Mutating an antibody Fv against a probable chorismate pyruvate-lyase

Target sequence: MKLSIEPRWLRQRQLLHNRVPSDVWRWLIDPASLTQRLRRACGGSFRVRVVEHGYLGPEQCELDLLSLRPGNRALIREVQLLCDDEPWVFARSVIPVATLSGPQRRLAHLGNRPLGAVLFSDRSMQRSEVEIAQIVPGHRLFAHATHGLEQQPEDIWGRRSLFRVGGKPLLVSEIFLPAIHAIAAPSGRCGR

Starting Fv: VH: QVQLQESGPGLVKPSETLSLTCSISGVSVSDYRWSWIRQSPGKGLEWIGYISVSGRTNYNPSLKSRLTISVDTSKNQFSLKITSVTAADTAVYYCASIGGTDYYGIDYWGQGTPVTVSS VL: EIVLTQSPATLSVSPGGRASLSCRASQSVEYVLSWYQQKPGQAPRLVIYGADYRATDISPRFSGSRSGTDFNLTISRMQSGDFAVYFCQQDLGSPWTFGQGTKLEIK

This is the structural model for those sequences.
């Protein structure tokens, strides 16, 4: 039996809406800055905890999306977005070395700053259509995203987008952890 | 104030296991990534490996088969083991943090502890 | 593995003078290069990261630069505490590697 260690990333139109939990769906499709949305939803202390930061080899599905070859290294940064020390989101960025030039060199030195805050403040920023995946035990990303959780979920859901800043690509993946289910999702009604 | 202190035997016999511990104060071991670096007159500074906040390790390929780096959160420590040591493992061993809140690099260093591999 | 070659091996500078230390990488490391200062009996201390960013509490007398695979550390208005051994280090490739060091000494 061949078991994939990578999630299957699908465009929104390739998904049956009713197969995605409704409380996660609203987060997955929200076009706004996730960092800004999470800060407003957090009634307490919002912070970023860096879990991994270094020049490493991307996963195959990431190489493909970024047009990189096996053996190419990229700046990989993995963080937890926390509210009152509870992990709400696991975020992974993959930044090709070629993207880290000129003004974008600062992306290598974010410290504890959220990447989303930096990206959405950049006037040159462009974002691709979101891809969505179910992430299950056996996927490498599941193990990374759920590390340290008191109870292990049966599955989690994530999204990824290709961003361009200064015309150069980077990949951001955002994995919604179980605590997000307790947070009121945005309504589909925009009437105010 | 962040402080790191290495501890362990200063003398290890060939073929045995070198075992060192780094005690951390001023921050939690869960807040940083942690590395071991060694320095010898013959090889200068040599990176051994690091352990991430999530417990994943990244080892120098030349040492990988003999290395273990691990964390003990209850004691606020991390450790190094190198098996099957030889005279080439004689060095001053440093523990260090990787990165900080404002920048990236090998930032806080311990005092260093000399280890000699000799019969 | 990426080899970092430092030159000169020893550099003599009068107090108040200016030092320029060189580090050459055997292949591109982009800007993924740091500089460390080490005094006798002490651990190394981070001075420069990302080729040209100063670490916390490092005097602006220290500056870093890059031209392709060639990197320089410049120290202006040398003070007594600046005489030490300096190492460059890259962490783009695995393993992470250090240069062999440049000893910066009085006169």
């Amino acid at each position: 039996m061949k078991l994939s260690i990578e999630p299957r990333w699908l465009r929104q139109r390739q998904l049956l809406h009713n197969r995605v939990p409704s409380d996660v769906w609203r987060w997955l499709i929200d076009p706004a800055s996730l960092t800004q949305r999470l800060r407003r939803a957090c009634g307490g202390s919002f912070r970023v905890r860096v879990v991994e930061h270094g020049y490493l080899g991307p996963e195959q599905c990431e190489l493909d999306l970024l047009s990189l070859r096996p053996g190419n290294r990229a700046l990989i940064r993995e963080v937890q977005l926390l509210c009152d020390d509870e992990p709400w989101v696991f975020a992974r960025s993959v930044i090709p070395v070629a993207t880290l030039s000129g003004p974008q060199r600062r992306l290598a030195h974010l410290g504890n700053r959220p990447l989303g805050a930096v990206l959405f403040s950049d006037r040159s920023m462009q974002r691709s259509e979101v891809e969505i995946a179910q992430i299950v035990p056996g996927h490498r990303l599941f193990a990374h995203a759920t590390h340290g959780l008191e109870q292990q979920p049966e599955d989690i859901w994530g999204r990824r987008s290709l961003f361009r800043v200064g015309g150069k690509p980077l990949l951001v993946s955002e994995i919604f952890l179980p605590a997000i289910h307790a947070i009121a999702a945005p309504s589909g009604r925009c009437g105010r | 104030q962040v402080q790191l202190q290495e501890s362990g035997p200063g003398l290890v016999k060939p073929s045995e296991t070198l075992s060192l511990t780094c005690s951390i104060s001023g921050v939690s071991v869960s807040d940083y990534r942690w590395s071991w670096i060694r320095q010898s007159p013959g090889k200068g500074l040599e990176w051994i490996g690091y352990i991430s906040v999530s417990g994943r390790t990244n080892y120098n390929p030349s040492l990988k088969s003999r290395l273990t780096i691990s964390v003990d959160t209850s004691k606020n420590q991390f450790s190094l083991k190198i098996t099957s040591v030889t005279a080439a493992d004689t060095a001053v061993y440093y523990c260090a943090s990787i990165g900080g809140t404002d920048y990236y690099g090998i930032d806080y260093w311990g005092q260093g502890t000399p280890v000699t591999v000799s019969s | 593995e990426i080899v970092l070659t430092q030159s000169p091996a020893t550099l003599s500078v009068s107090p108040g003078g200016r030092a320029s230390l060189s580090c050459r990488a055997s292949q591109s490391v982009e800007y993924v290069l740091s500089w460390y200062q080490q005094k006798p009996g002490q651990a190394p201390r981070l001075v420069i990261y990302g080729a040209d960013y100063r670490a916390t509490d490092i005097s602006p007398r220290f500056s870093g630069s890059r031209s392709g695979t060639d990197f320089n550390l410049t120290i202006s208005r040398m003070q007594s505490g600046d005489f030490a051994v300096y190492f460059c280090q890259q962490d783009l490739g695995s393993p992470w590697t250090f240069g062999q060091g440049t000893k910066l000494e009085i006169k």

The target was a probable chorismate pyruvate-lyase from Gammaproteobacteria. In the starting model, the heavy chain lay against target strand residues Val51, Glu52 and His53 and reached Glu78, His144 and His147. The light chain covered target Tyr55, Arg73, His109 and the helical residues Val97 and Arg105. Numbering is sequential along each chain rather than following an antibody scheme. Every structure and outcome here was computed, not measured.

Variant 1. What light Tyr31 to Trp did, in the prediction, was leave binding about as it was. Both rings packed against target Arg105, which suggests that either could supply the flat face an arginine lies well against. Tyr31 stayed.

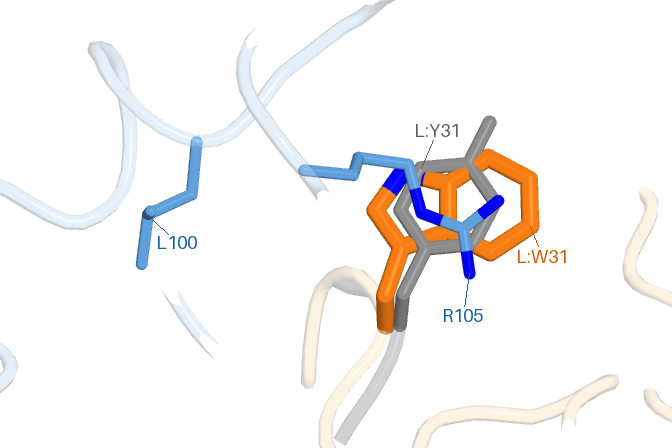
Light Tyr31 to Trp near target Leu100 and Arg105, with the old side chain gray, the new one orange and target residues blue. These views use one predicted model apiece and draw its polar contacts as dashes; a bond that most other predictions lack is treated as absent in the text.

Variant 2. Once heavy Arg56 to Glu, heavy Tyr104 to Thr and light Tyr31 to Asp were introduced, the predicted interaction persisted nearly unaltered. In CDR-H2, Glu56 exchanged the salt bridge with target Glu78 for one with Arg140, and still hydrogen-bonded to His144 but stopped packing on it. Heavy Thr104 only grazed target His53, where the tyrosine had rested, while light Asp31 paired with target Arg105. Gains and losses may have cancelled, and none of the three was kept.

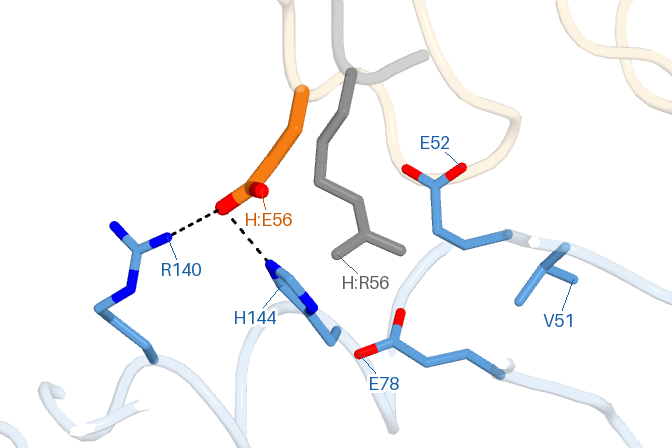
Heavy Arg56 to Glu, with target Val51, Glu52, Glu78, Arg140 and His144.

Variant 3. Benchmarked against the running best, the variant with heavy Val53 to Ser, heavy Tyr104 to Trp and light Tyr31 to Lys ranked far lower for predicted binding. The original residues had packed on target Val51, His53 and Arg105 respectively, but the new complex could not be modelled reliably. Lysine might have been repelled by Arg105, or tryptophan might have been too bulky, though no single cause could be established. The set was dropped.

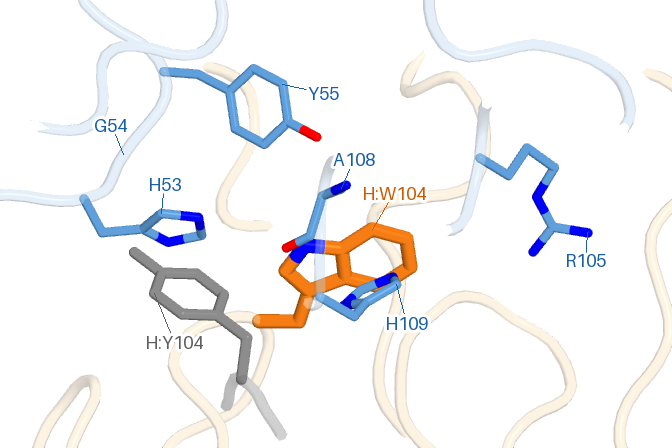
Heavy Tyr104 to Trp, laid onto the earlier design's pose, near target His53, Tyr55, Arg105 and His109.

Variant 4. When heavy Arg33 to His, heavy Gly100 to Asp and light Asp52 to Tyr were applied, predicted binding weakened sharply, again without a dependable pose. Heavy Arg33 had formed a salt bridge with target Glu52 and a hydrogen bond to the His53 backbone, light Asp52 had paired with target Arg105, and heavy Gly100 had made no steady contact. Removing two charge pairs while adding an acid to CDR-H3 may have been too much at once. All three were discarded.

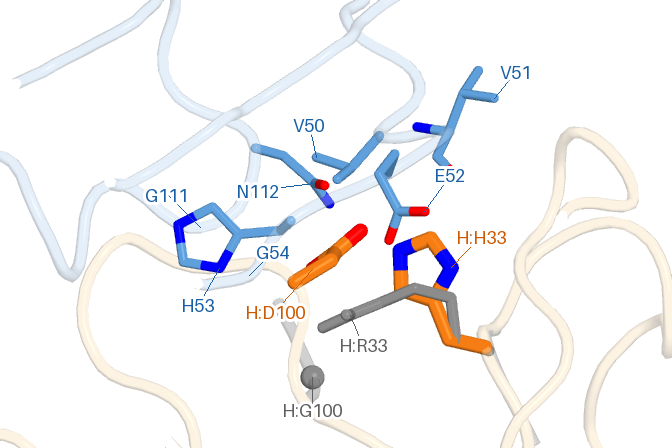
Heavy Arg33 to His and Gly100 to Asp, laid onto the earlier design's pose, near target Val50, Glu52 and His53.

Variant 5. The binder with light Asp91 to Thr was expected to bind more avidly than the running best, and replaced it. This CDR-L3 residue only brushed target Tyr55 before and after, so the contacts did not explain the gain. A neutral side chain may have suited the loop better.

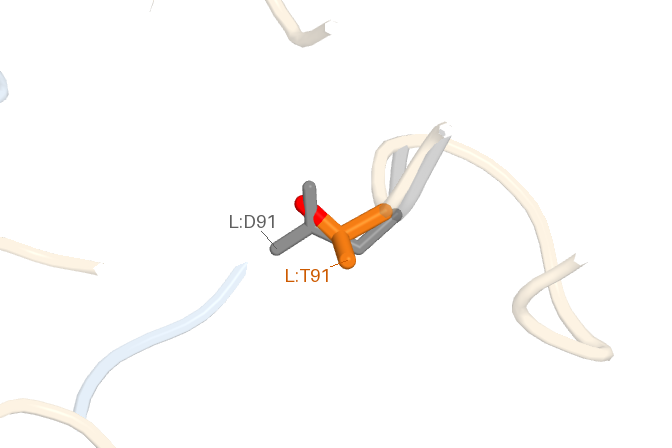
Light Asp91 to Thr, with no target residue near enough to draw.

Variant 6. Bearing light Tyr31 to Asp, the binder was predicted to bind less strongly. Ring packing on target Arg105 gave way to a salt bridge. Since tryptophan had been tolerated, an aromatic face seemed more useful here than a second acid for an arginine already paired with light Asp52. The same mutation had appeared in the neutral variant 2, where other differences may have masked its cost. Tyr31 was retained.

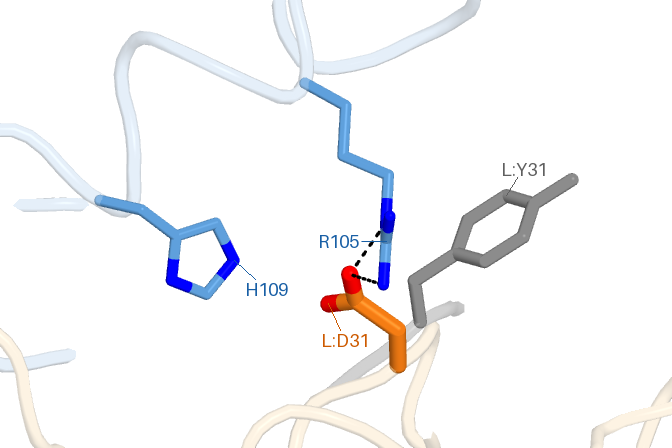
Light Tyr31 to Asp, with target Arg105 and His109.

Variant 7. What light Ser94 to Glu did was leave predicted binding essentially where it stood. The serine had hardly reached target Arg73, whereas the glutamate packed against it and formed a salt bridge. Elsewhere, heavy Arg33 lost its salt bridge with target Glu52 and heavy Tyr104 lost packing on target His109, perhaps offsetting the gain. The mutation was not adopted.

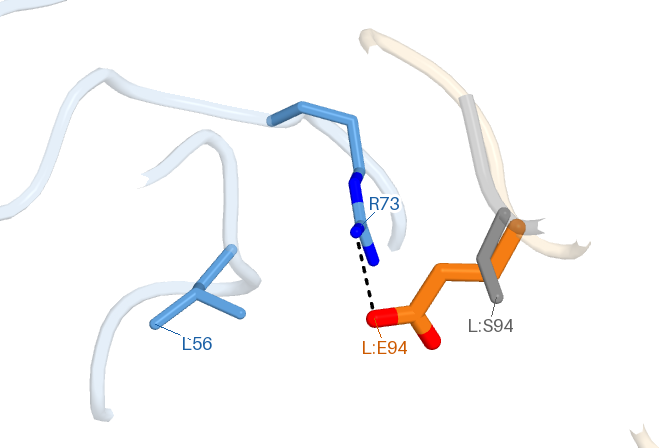
Light Ser94 to Glu, with target Leu56 and Arg73.

Variant 8. Once light Asp52 to Glu was introduced, the modelled interaction weakened. The salt bridge from CDR-L2 to target Arg105 survived, but the backbone of light Gly50 no longer hydrogen-bonded to that arginine. The shorter acid probably held Arg105 where both interactions could form, and Asp52 stayed.

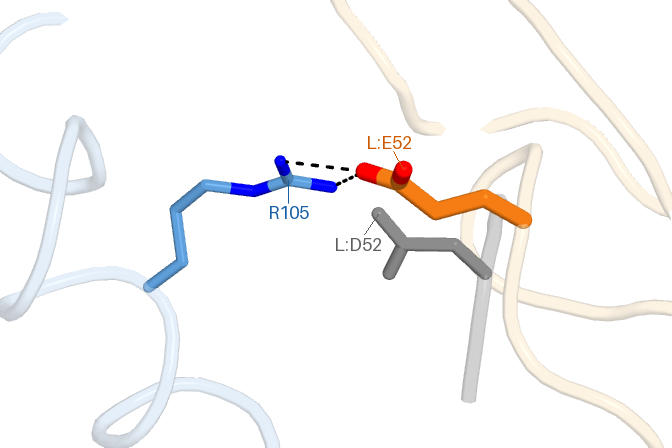
Light Asp52 to Glu, with target Arg105.

Variant 9. Benchmarked against the running best, the light Glu30 to Tyr variant ranked higher for predicted binding and was carried forward. Both side chains packed on target Val97 from CDR-L1. An aromatic ring was plausibly a better partner for this nonpolar helical residue than a carboxylate, which is costly to shield from water.

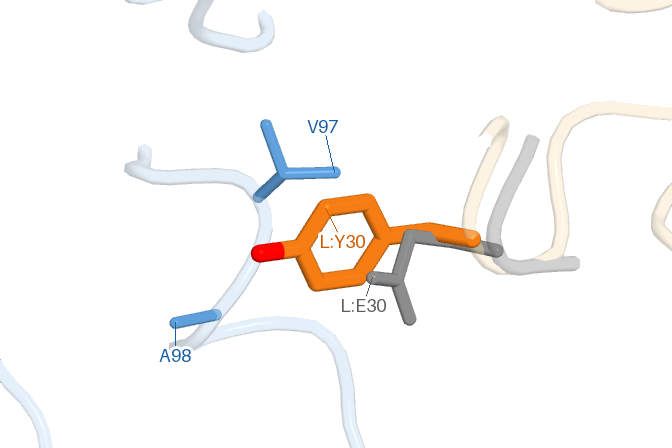
Light Glu30 to Tyr, with target Val97 and Ala98.

Variant 10. When heavy Ile106 to Thr was applied, predicted binding strengthened, giving a new running best. Neither residue steadily touched the target, so the effect was presumably indirect, through the shape of CDR-H3. Heavy Ser52 gained a hydrogen bond to target Glu52, and heavy Ser54 a backbone-to-backbone bond with target Val51. Meanwhile heavy Arg33, Ser54 and Tyr104 lost packing on target His53, His147 and Ala108 respectively.

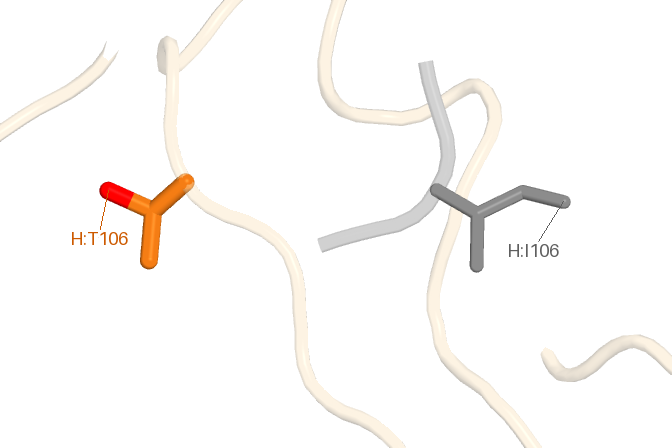
Heavy Ile106 to Thr, with the old binder laid onto the new pose and no target residue near enough to draw.

Variant 11. The binder with heavy Val53 to Thr, Asp102 to Pro and Tyr104 to Trp was expected to bind far less avidly than the running best, and no trustworthy pose emerged. Beforehand, Val53 had packed on target Val51, Asp102 had skimmed target His53 and His109, and Tyr104 had packed on target Gly111 and hydrogen-bonded to the Asn112 backbone. Proline could have distorted CDR-H3. Trp104 was also suspect, having featured in variant 3, but it was never tested alone. None was kept.

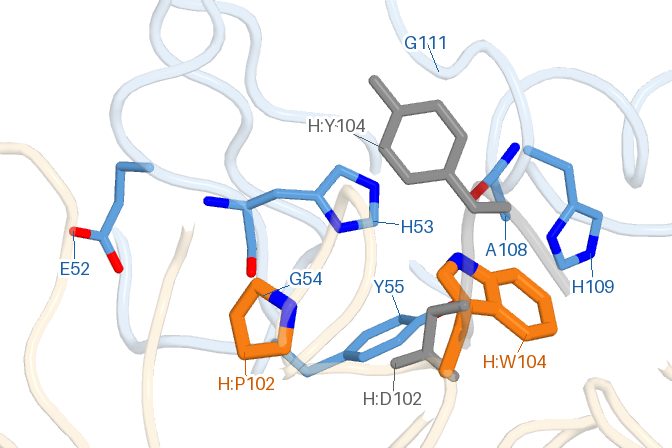
Heavy Tyr104 to Trp and Asp102 to Pro, laid onto the earlier design's pose, near target His53, His109 and Gly111.

Variant 12. Bearing heavy Gly100 to Phe, the binder was predicted to bind much less strongly, and the variant was set aside. Like the glycine, the ring made no steady target contact. Both CDR-H2 hydrogen bonds gained in variant 10 disappeared, although heavy Arg33, Ser54 and Tyr104 picked up packing on target His53, His147 and His109. The added bulk apparently shifted the interface without finding a place in it.

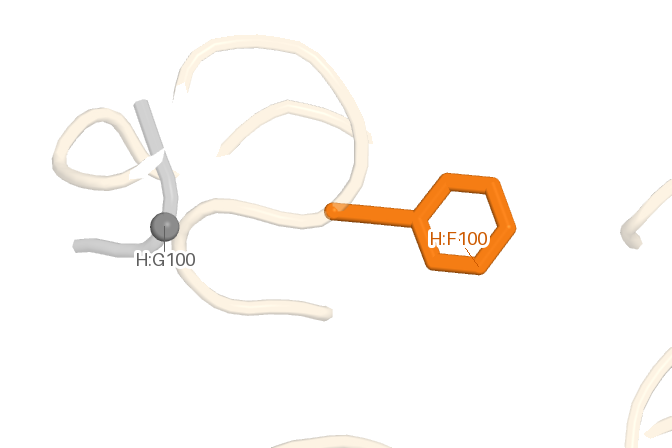
Heavy Gly100 to Phe, with the old binder laid onto the new pose and no target residue near enough to draw.

Variant 13. What heavy Arg33 to Gln, Gly100 to Phe and Tyr103 to Thr did together was boost predicted binding, and all three entered the running best. Phe100 now packed on target Val50 and His53. Tyr103 had rested on target Val50 and Gly111, whereas Thr103 packed on His53 and Gly111 and hydrogen-bonded to the backbone of Leu110 and Gly111. Gln33 gave up the arginine's bond to the target His53 backbone and made only slight contact. Heavy Arg56 gained a salt bridge with target Glu52, while heavy Ser54 lost its backbone bond to target Val51. Because Phe100 alone had been harmful, the smaller residues at 33 and 103 may have made room for it, though their contributions could not be separated.

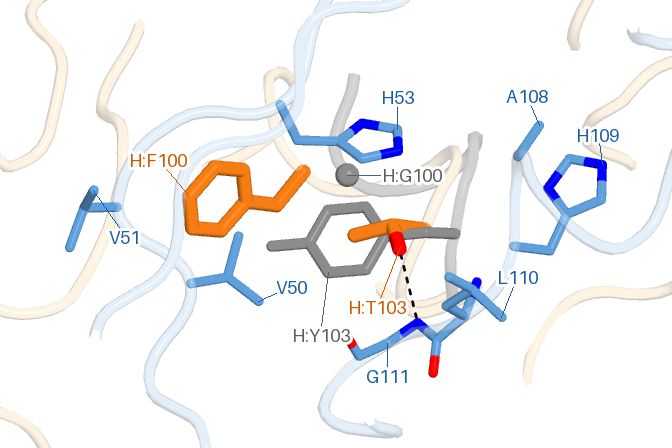
Heavy Tyr103 to Thr and Gly100 to Phe, with target Val50, His53, Leu110 and Gly111.

Variant 14. Once heavy Val53 to Ser was introduced, the predicted interaction remained much the same. Packing on target Val51 was traded for a hydrogen bond to its backbone, and heavy Phe100 gained contact with target Glu52. A strand can offer both kinds of partner, so the exchange may have been an even one. Val53 stayed.

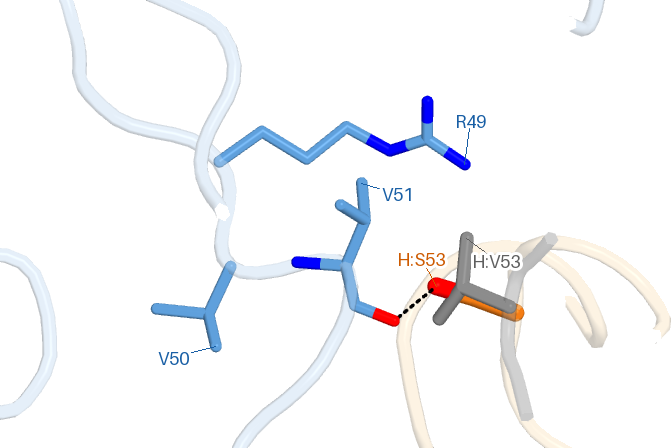
Heavy Val53 to Ser, with target Arg49, Val50 and Val51.

The best design overall was variant 13, which carried heavy Gln33, Phe100, Thr103 and Thr106 with light Tyr30 and Thr91. Its interface was modelled with confidence, and its predicted binding was far better than that of the starting Fv.

Final Fv: VH: QVQLQESGPGLVKPSETLSLTCSISGVSVSDYQWSWIRQSPGKGLEWIGYISVSGRTNYNPSLKSRLTISVDTSKNQFSLKITSVTAADTAVYYCASIGFTDTYGTDYWGQGTPVTVSS VL: EIVLTQSPATLSVSPGGRASLSCRASQSVYYVLSWYQQKPGQAPRLVIYGADYRATDISPRFSGSRSGTDFNLTISRMQSGDFAVYFCQQTLGSPWTFGQGTKLEIK

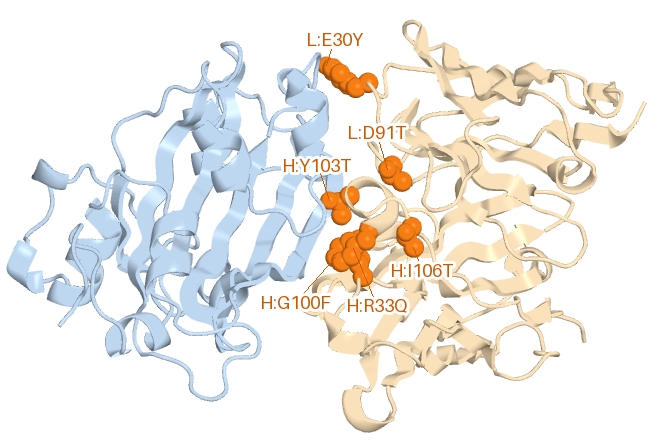
The final complex, with the target pale blue, the binder pale orange and side chains that differ from the start as orange spheres.

On the light chain, the predictions favored an aromatic residue at 31 and the short acid Asp52 around target Arg105, and tyrosine at 30 against target Val97. Light Val32 and Leu92 covered target Tyr55, and light Tyr49 and Tyr53 covered target His109. On the heavy chain, they favored Phe100 on target Val50 and His53 when accompanied by Gln33 and Thr103, with the threonine bonding to the target backbone at Leu110 and Gly111 and Tyr104 resting on Gly111 and Asn112. Heavy Arg56 paired with target Glu52 and Glu78, despite the nearby positive charge of Arg92, and heavy Asp31 paired with target Arg49. Heavy 53 accepted valine or serine, and threonine helped at light 91 and heavy 106 with little or no target contact. The predictions argued against aspartate at light 31, a longer acid at light 52 and Phe100 on its own in the heavy chain, and cast doubt on heavy Trp104. A new salt bridge was not enough to improve predicted binding when it came at the expense of existing contacts.